Student: The target is a VRR-NUC domain-containing protein from Bacillota: MREKDIQNEIRLALNPYAVVFRINVGTFMSETGQFVSTGVPRGFSDLFGVRKSDGKAFFIEVKNEKGRTSKYQDNFLEQMRKNNAIVGVARSGEEAVRIIKEGI

The starting nanobody, numbered sequentially, is: QVQLQESGGGLVQPGGSLRLSCAASGSTFIILLMGWYRQPPGKQREWVATISIDGTIDYADSVKGRFAISRDNAKNTVYLQMNDLKPEDTAVYYCNALTFLGASWGQGTQVTVSS

In silico complex, binder last:
């Protein structure tokens, strides 16, 4: 099972609860020169956005059943968690919805 | 920390228009998302519209076709053009911005649509 198929499943499942965006690497890099200079883009999550109910930010790394997060992905999610974002690793639409609905 | 300042609220008759602005200032930050939320009297804050740094937009169903969000990345400013206003659009409108350091909120601007 491919990660991009799981990403699409997750985007559809989240739509009632969250406003969901992807990183466009080319546009993001050109608009975020500071980002490149700091190295922060390593580990940036596949999906990000805001919860519709309260505007709380989220970052979700998408993995298939066999996929594992890298140290860069783990570090990025931890930094976003410290900055009061909802964070998680999701392997299905159902799991992603749970992360968003249960996030505090 | 990003500071957000809304403007453009006011009193308008049903069917009228208003344009809200929200300017972001502070230390240099990459602003991933800018958007608008609103809190109607006696209700919880609800999402209205969001625009990403790459220009991707999403709207709440209740405002599609009537509201238009736009963003000037050079000025770190987001706009909300509100047309065909209805009494149910009455609310305090809050600007929101997301950076890698977290989300920031403005203090809000009152929009009143009197019937």
């Amino acid at each position: 099972m491919r990660e991009k198929d799981i990403q699409n499943e997750i985007r559809l499942a989240l739509n009632p609860y969250a406003v969901v965006f992807r990183i466009n690497v080319g546009t993001f890099m050109s608009e975020t020169g500071q980002f490149v200079s700091t190295g922060v883009p390593r580990g940036f999550s596949d999906l990000f956005g805001v919860r519709k109910s309260d505007g709380k930010a989220f970052f979700i790394e998408v993995k298939n059943e066999k996929g594992r997060t890298s140290k860069y992905q783990d570090n990025f999610l931890e930094q976003m968690r410290k900055n009061n974002a909802i964070v998680g690793v999701a392997r299905s639409g159902e799991e992603a919805v749970r992360i968003i609905k249960e996030g505090i | 920390q990003v500071q957000l300042q809304e403007s453009g609220g006011g009193l308008v008759q049903p069917g009228g228009s208003l344009r809200l602005s929200c300017a972001a200032s502070g230390s240099t930050f990459i602003i991933l998302l800018m958007g608008w939320y609103r809190q109607p009297p006696g209700k919880q804050r609800e999402w209205v519209a969001t625009i990403s740094i790459d220009g991707t937009i999403d709207y709440a169903d209740s405002v599609k076709g009537r509201f238009a969000i736009s963003r000037d990345n050079a000025k770190n400013t987001v706009y909300l053009q509100m047309n065909d206003l209805k009494p149910e659009d009455t609310a305090v409108y809050y600007c929101n911005a997301l950076t890698f350091l977290g989300a920031s909120w403005g203090q809000g601007t009152q929009v009143t649509v009197s019937s």

Tutor: All structures and binding effects here are computed rather than measured, and may be mistaken.

Student: Where does I30F land relative to the starting design?

Tutor: On par, by prediction. In the binder's CDR1, Ile30 lies against target Thr32, whereas phenylalanine reaches Gly39 and Val40. One contact patch seems simply to replace another, and the starting design stays the incumbent.

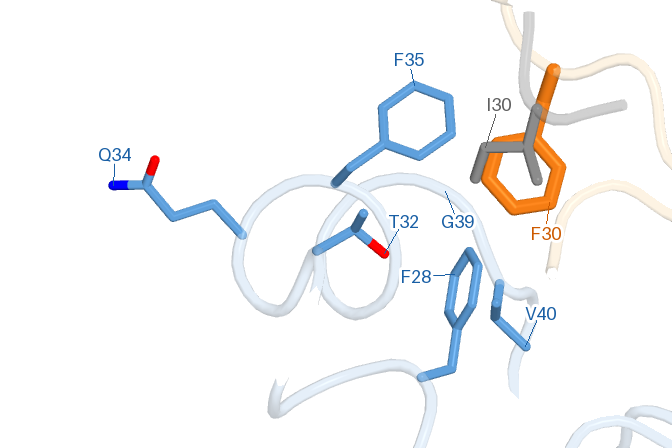
I30F near target Thr32, Gly39 and Val40, with the old side chain gray, the new one orange and the target blue. Each close-up shows one of several predicted models, with close polar atoms joined by dashes; the text follows the consensus of the predictions, so the two can differ.

Student: Will L33F let the binder engage the target more strongly?

Tutor: No, far less strongly, the predictions say. CDR1's Leu33 nestles against target Phe21, Phe48 and Gly49. With phenylalanine no reliable complex emerges, perhaps because a rigid ring fits poorly there.

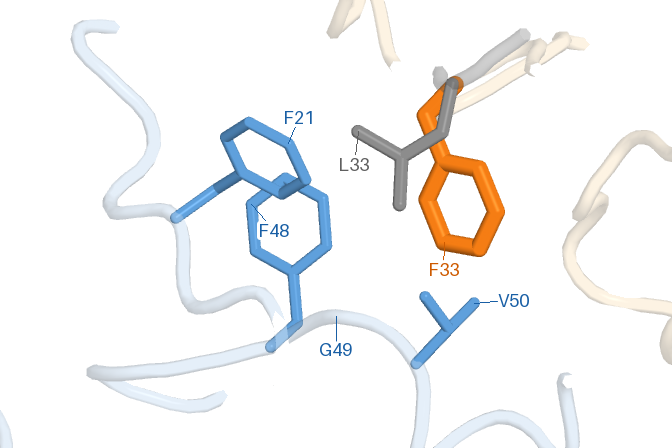
L33F with target Phe21, Phe48 and Gly49.

Student: Should I expect G102L to leave binding intact, or change it?

Tutor: Expect a large change for the worse. CDR3's Gly102 grazes target Asn83, while leucine finds no lasting partner. Binder Phe100 also loses target Phe76 and its backbone hydrogen bond to Asn83, so the loop may need glycine's flexibility.

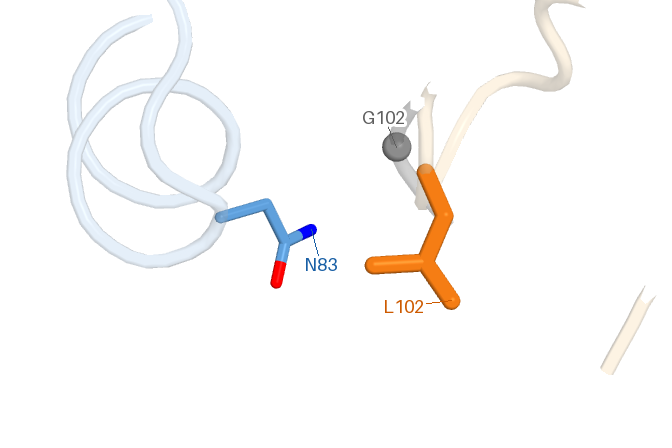
G102L beside target Asn83.

Student: Does F100I raise, lower or preserve binding?

Tutor: It raises predicted binding, giving a new incumbent. CDR3's Phe100 contacts target Phe28, Phe44, Phe76 and Met80. Isoleucine contacts Pro41 and Met80 and keeps the Asn83 bond, while binder Ile30 gains target Gly39 and binder Leu32 gains Phe44. The smaller side chain may let CDR1 settle in.

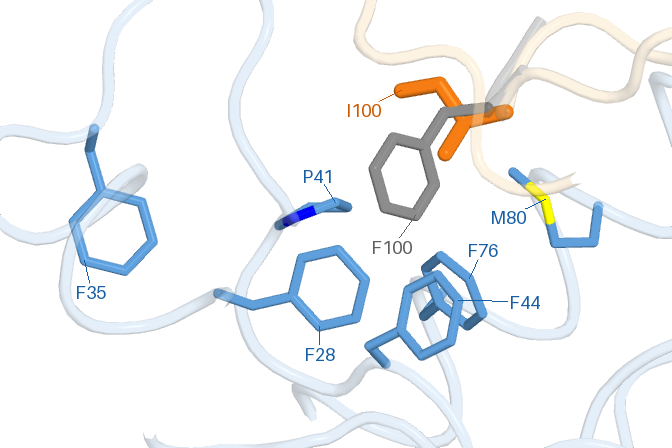
F100I among target Pro41, Phe44, Phe76 and Met80.

Student: Does D58E improve recognition of the target?

Tutor: No, modelled recognition is about the same. CDR2's Asp58 rests on target Val19. The longer glutamate also reaches Phe21, but binder Ile53 loses target Phe28. The incumbent stands.

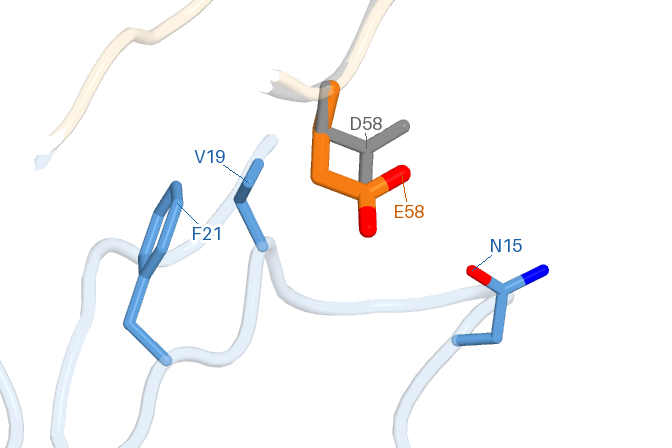
D58E with target Val19 and Phe21.

Student: Is L32W/L98P/G102R a stronger binder, a weaker one, or no change?

Tutor: A far weaker one, as computed, with no dependable placement. In the incumbent, Leu32 meets target Phe44 and Phe48, CDR3's Leu98 meets Ala57, and Gly102 skims Asn83. Tryptophan's bulk, proline's rigidity or the loss of glycine could each be responsible.

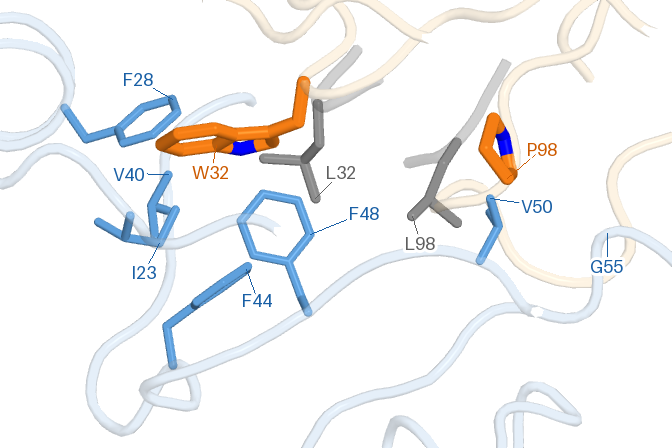
L32W/L98P laid onto the earlier pose, near target Phe44 and Phe48.

Student: Where does L33M fall against the incumbent?

Tutor: Far below it, in the predictions. Methionine keeps target Phe21 and adds Val50 but gives up Phe48 and Gly49, and binder Asp58 leaves target Val19. Hydrophobicity alone seems insufficient, so leucine's branched shape probably matters.

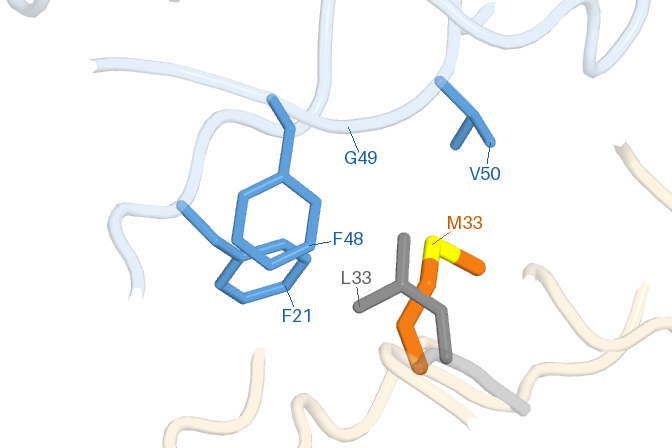
L33M among target Phe21, Phe48, Gly49 and Val50.

Student: Will I57L/D58K tighten the binder's hold?

Tutor: No, the predicted hold is much weaker. In CDR2, Ile57 has no consistent target partner and Asp58 touches target Val19. The variant cannot be placed confidently, so no contacts explain the loss. Charge reversal is plausible, but untested alone.

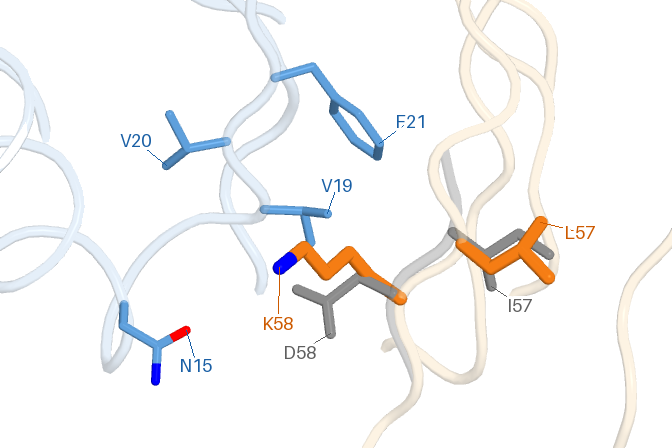
I57L/D58K laid onto the earlier pose, near target Val19 and Phe21.

Student: With Ile100 now in the binder, should I expect L33F to change binding?

Tutor: Expect it to be much worse again. Leucine's fit against target Phe21, Phe48 and Gly49 gives way to no trustworthy arrangement. The CDR3 edit apparently does nothing to accommodate the ring.

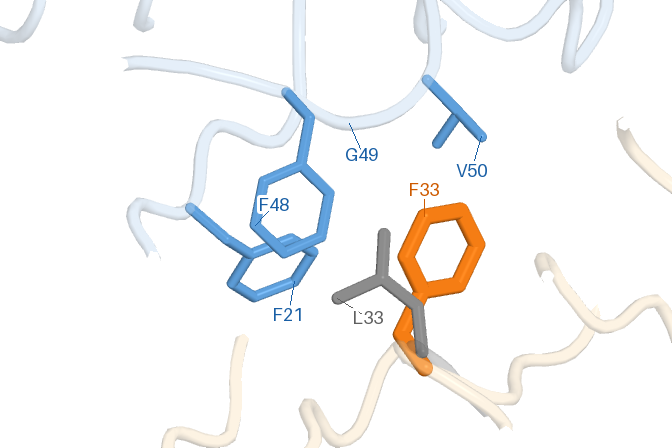
L33F with target Phe21, Phe48, Gly49 and Val50.

Student: Does S52E raise, lower or preserve binding?

Tutor: It sharply lowers computed binding. CDR2's Ser52 sits against target Phe21, and glutamate leaves the pose uncertain. Burying a charge against that aromatic surface would probably be costly.

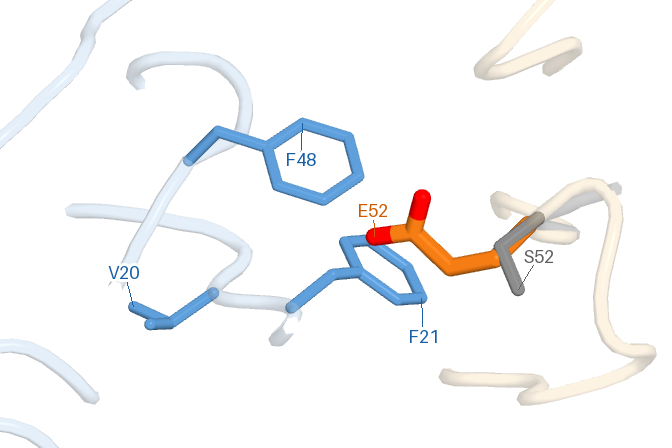
S52E laid onto the earlier pose, near target Phe21 and Phe48.

Student: Does L33V/D54T confer better recognition?

Tutor: No, predicted recognition worsens greatly, and no convincing complex forms. Valine shortens the side chain facing target Phe21, Phe48 and Gly49. Threonine replaces CDR2's Asp54, which only brushes target Arg22 and Asn24. Earlier steps cast suspicion on valine, without isolating it.

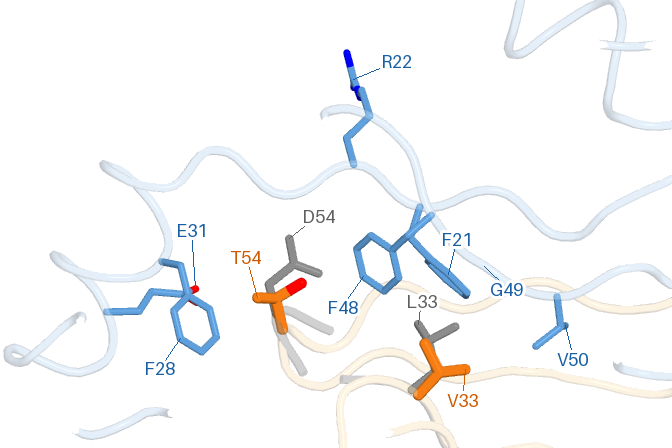
L33V/D54T near target Phe21, Arg22 and Phe48.

Student: Which bin takes S52I/T99D/I100L: stronger, weaker or unchanged?

Tutor: Stronger, by prediction, and it becomes the incumbent. Ile52 adds target Phe48 to serine's Phe21 contact. Leu100 adds Phe76 while keeping Pro41, Met80 and the Asn83 bond, and binder Leu33 gains target Val50. Neither threonine nor aspartate at CDR3's position 99 makes steady contact. Fuller hydrophobic packing is a likely cause, though no single edit can take the credit.

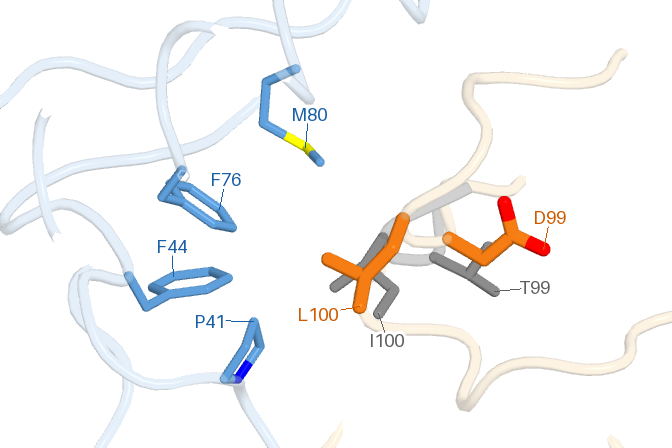
T99D/I100L near target Pro41, Phe76 and Met80.

Student: Where does L33V/I53Y land?

Tutor: Far below the incumbent, as modelled. CDR2's Ile53 only skirts target Ile23, Phe28 and Thr38, whereas tyrosine presses on Ile23 and Phe28 and hydrogen-bonds to Asn24's backbone. But Val33 retains only Phe48 of leucine's partners, a loss that may outweigh those additions.

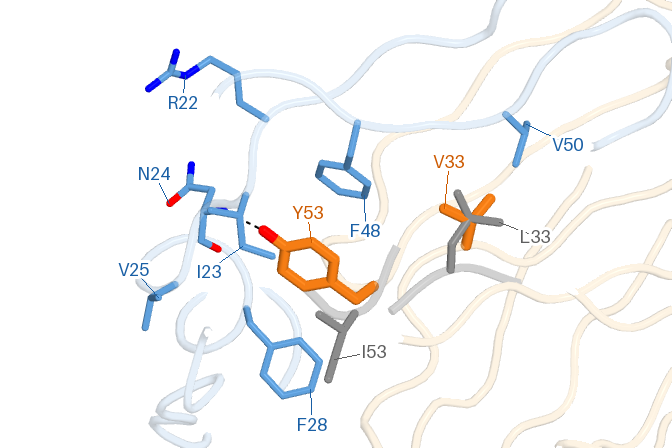
L33V/I53Y with target Ile23, Asn24, Phe28 and Phe48.

Student: Will T56D/L100F engage the target more strongly?

Tutor: No, less strongly, according to the predictions. CDR2's position 56 touches target Phe21 either way, and Phe100 adds Phe35 and Phe44 to leucine's partners. Added contacts don't explain a decline. Charge beside Phe21 or the ring's bulk might.

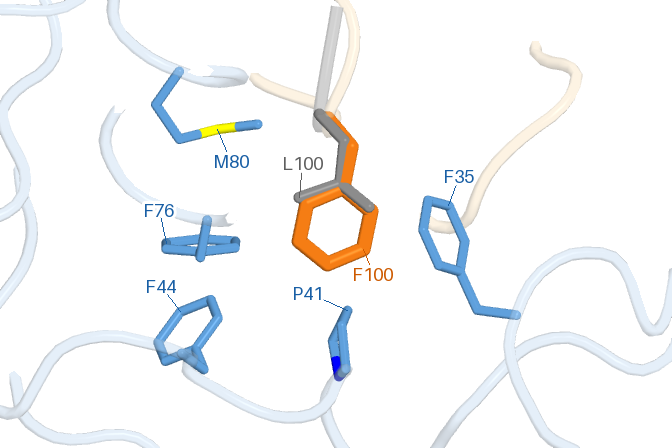
L100F among target Phe35, Pro41, Phe44, Phe76 and Met80.

Student: Should I expect I30M/T56S/G102T to leave binding intact?

Tutor: No, expect it to worsen. Met30 leans on target Gly39, which isoleucine only grazes, and Ser56 keeps Phe21. Thr102 drops glycine's light touch on Asn83. Binder Leu100 loses target Phe76 and Met80, and Leu33 loses Phe48. The CDR3 disturbance echoes G102L, though any of these edits could contribute.

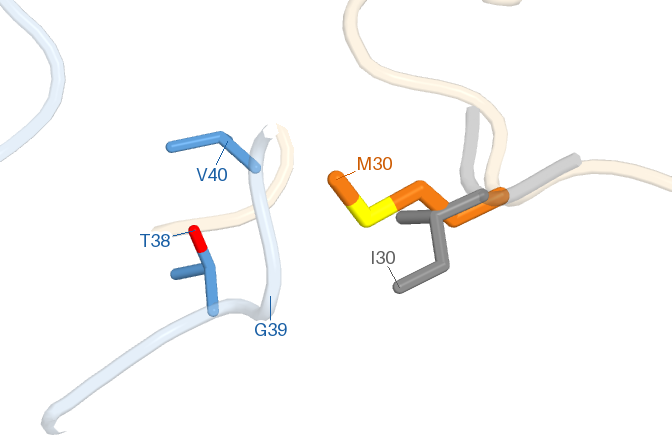
I30M near target Thr38, Gly39 and Val40.

Student: Does L33A/L101A/A103V raise, lower or preserve binding?

Tutor: It lowers predicted binding. Ala33 holds none of leucine's partners, presumably leaving a gap. In CDR3, position 101 still just brushes target Asn83, while Val103 settles on Ala57 where alanine merely skimmed Gly55.

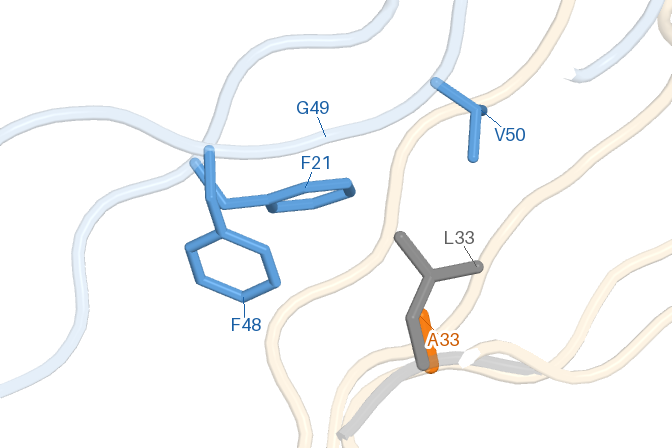
L33A facing target Phe21, Phe48, Gly49 and Val50.

Student: Does L33R improve recognition?

Tutor: No, computed recognition is far worse, with no credible pose. Arginine would push a long, charged side chain toward target Phe21, Phe48, Gly49 and Val50, a nonpolar patch that seems to suit leucine closely.

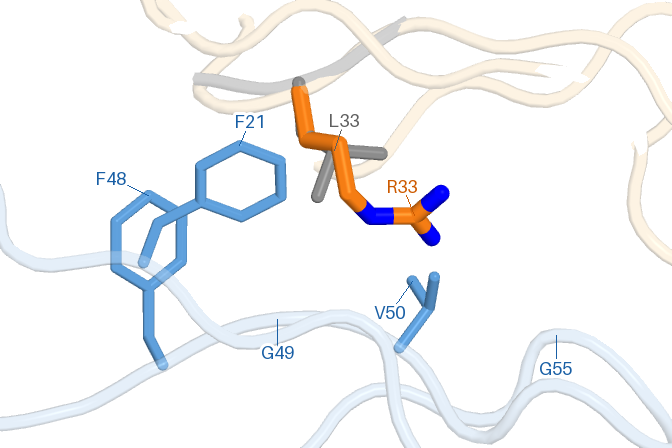
L33R laid onto the earlier pose, near target Phe21, Phe48 and Val50.

Student: How does I30P/A103V sort: stronger, weaker or no change?

Tutor: A stronger predicted binder, and the new incumbent. Pro30 grazes only target Thr38, where isoleucine also grazed Gly39, and Val103 again reaches Ala57. Binder Ile53 gains target Ile23, and binder Asp54 hydrogen-bonds to Asn24. Proline may stiffen CDR1 and valine may fill spare room, but their effects aren't separated.

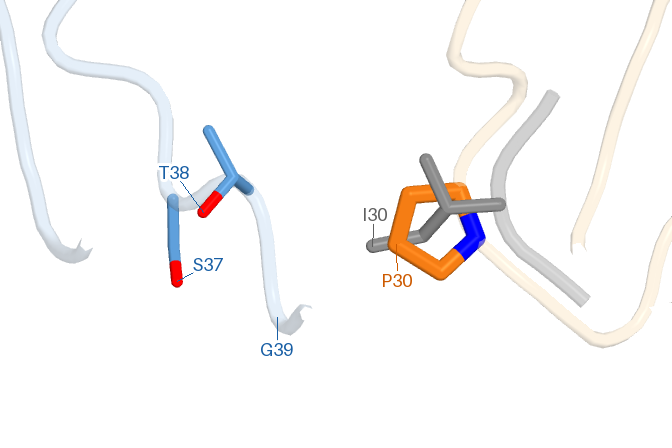
I30P near target Ser37, Thr38 and Gly39.

Student: Where does I52F land relative to the incumbent?

Tutor: Below it, by prediction. Phenylalanine keeps target Phe21 and Phe48 and adds Val19, and binder Leu32 gains contacts too. However, binder Leu33 and Thr50 both lose Phe21, and Ile53 loses Ile23. The ring appears to crowd out its neighbors.

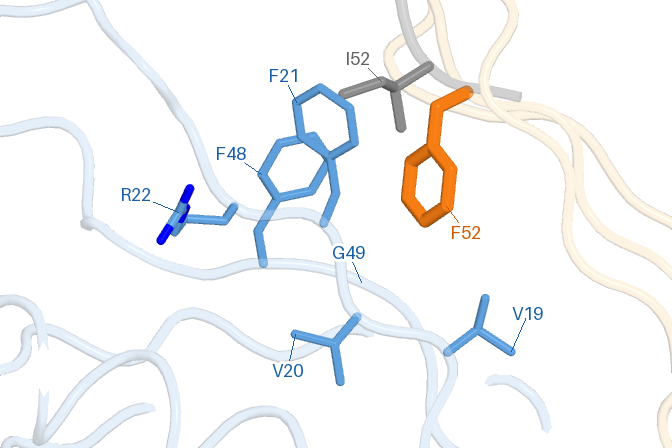
I52F among target Val19, Phe21 and Phe48.

Student: Which design is best overall?

Tutor: The one carrying I30P, S52I, T99D, F100L and A103V. It is predicted to bind far better than the start, with a confidently modelled interface: QVQLQESGGGLVQPGGSLRLSCAASGSTFPILLMGWYRQPPGKQREWVATIIIDGTIDYADSVKGRFAISRDNAKNTVYLQMNDLKPEDTAVYYCNALDLLGVSWGQGTQVTVSS

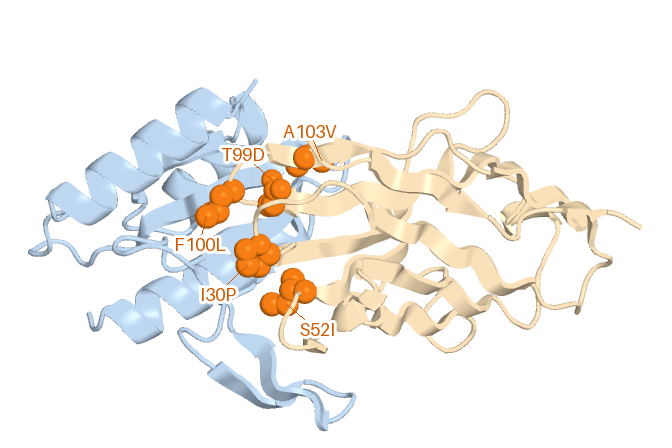
The final complex, with the target pale blue, the binder pale orange and changed side chains as orange spheres.

Student: What does this target want from a binder?

Tutor: The predictions favor medium-sized aliphatic side chains fitted to its hydrophobic surface. They favor binder Leu33 against target Phe21, Phe48, Gly49 and Val50, with Ile52 sharing both phenylalanines. In CDR3, they favor leucine or isoleucine at 100 against target Pro41 and Met80, with its backbone bonded to Asn83, and glycine at 102.

Around these, the best model sets binder Leu32 on target Phe44, Leu98 and Val103 on Ala57, and Asp54 in a hydrogen bond with Asn24. Framework Tyr37, Trp47 and Trp105, never edited, cover target Val19, Lys52, Asp54 and Gly55. Binder position 30 looks tolerant, and 58 accepts either acidic residue.

The predictions disfavor replacing binder Leu33 or Gly102, putting glutamate at 52, and placing phenylalanine at 52 or 100, where touching more of the target does not mean fitting it better.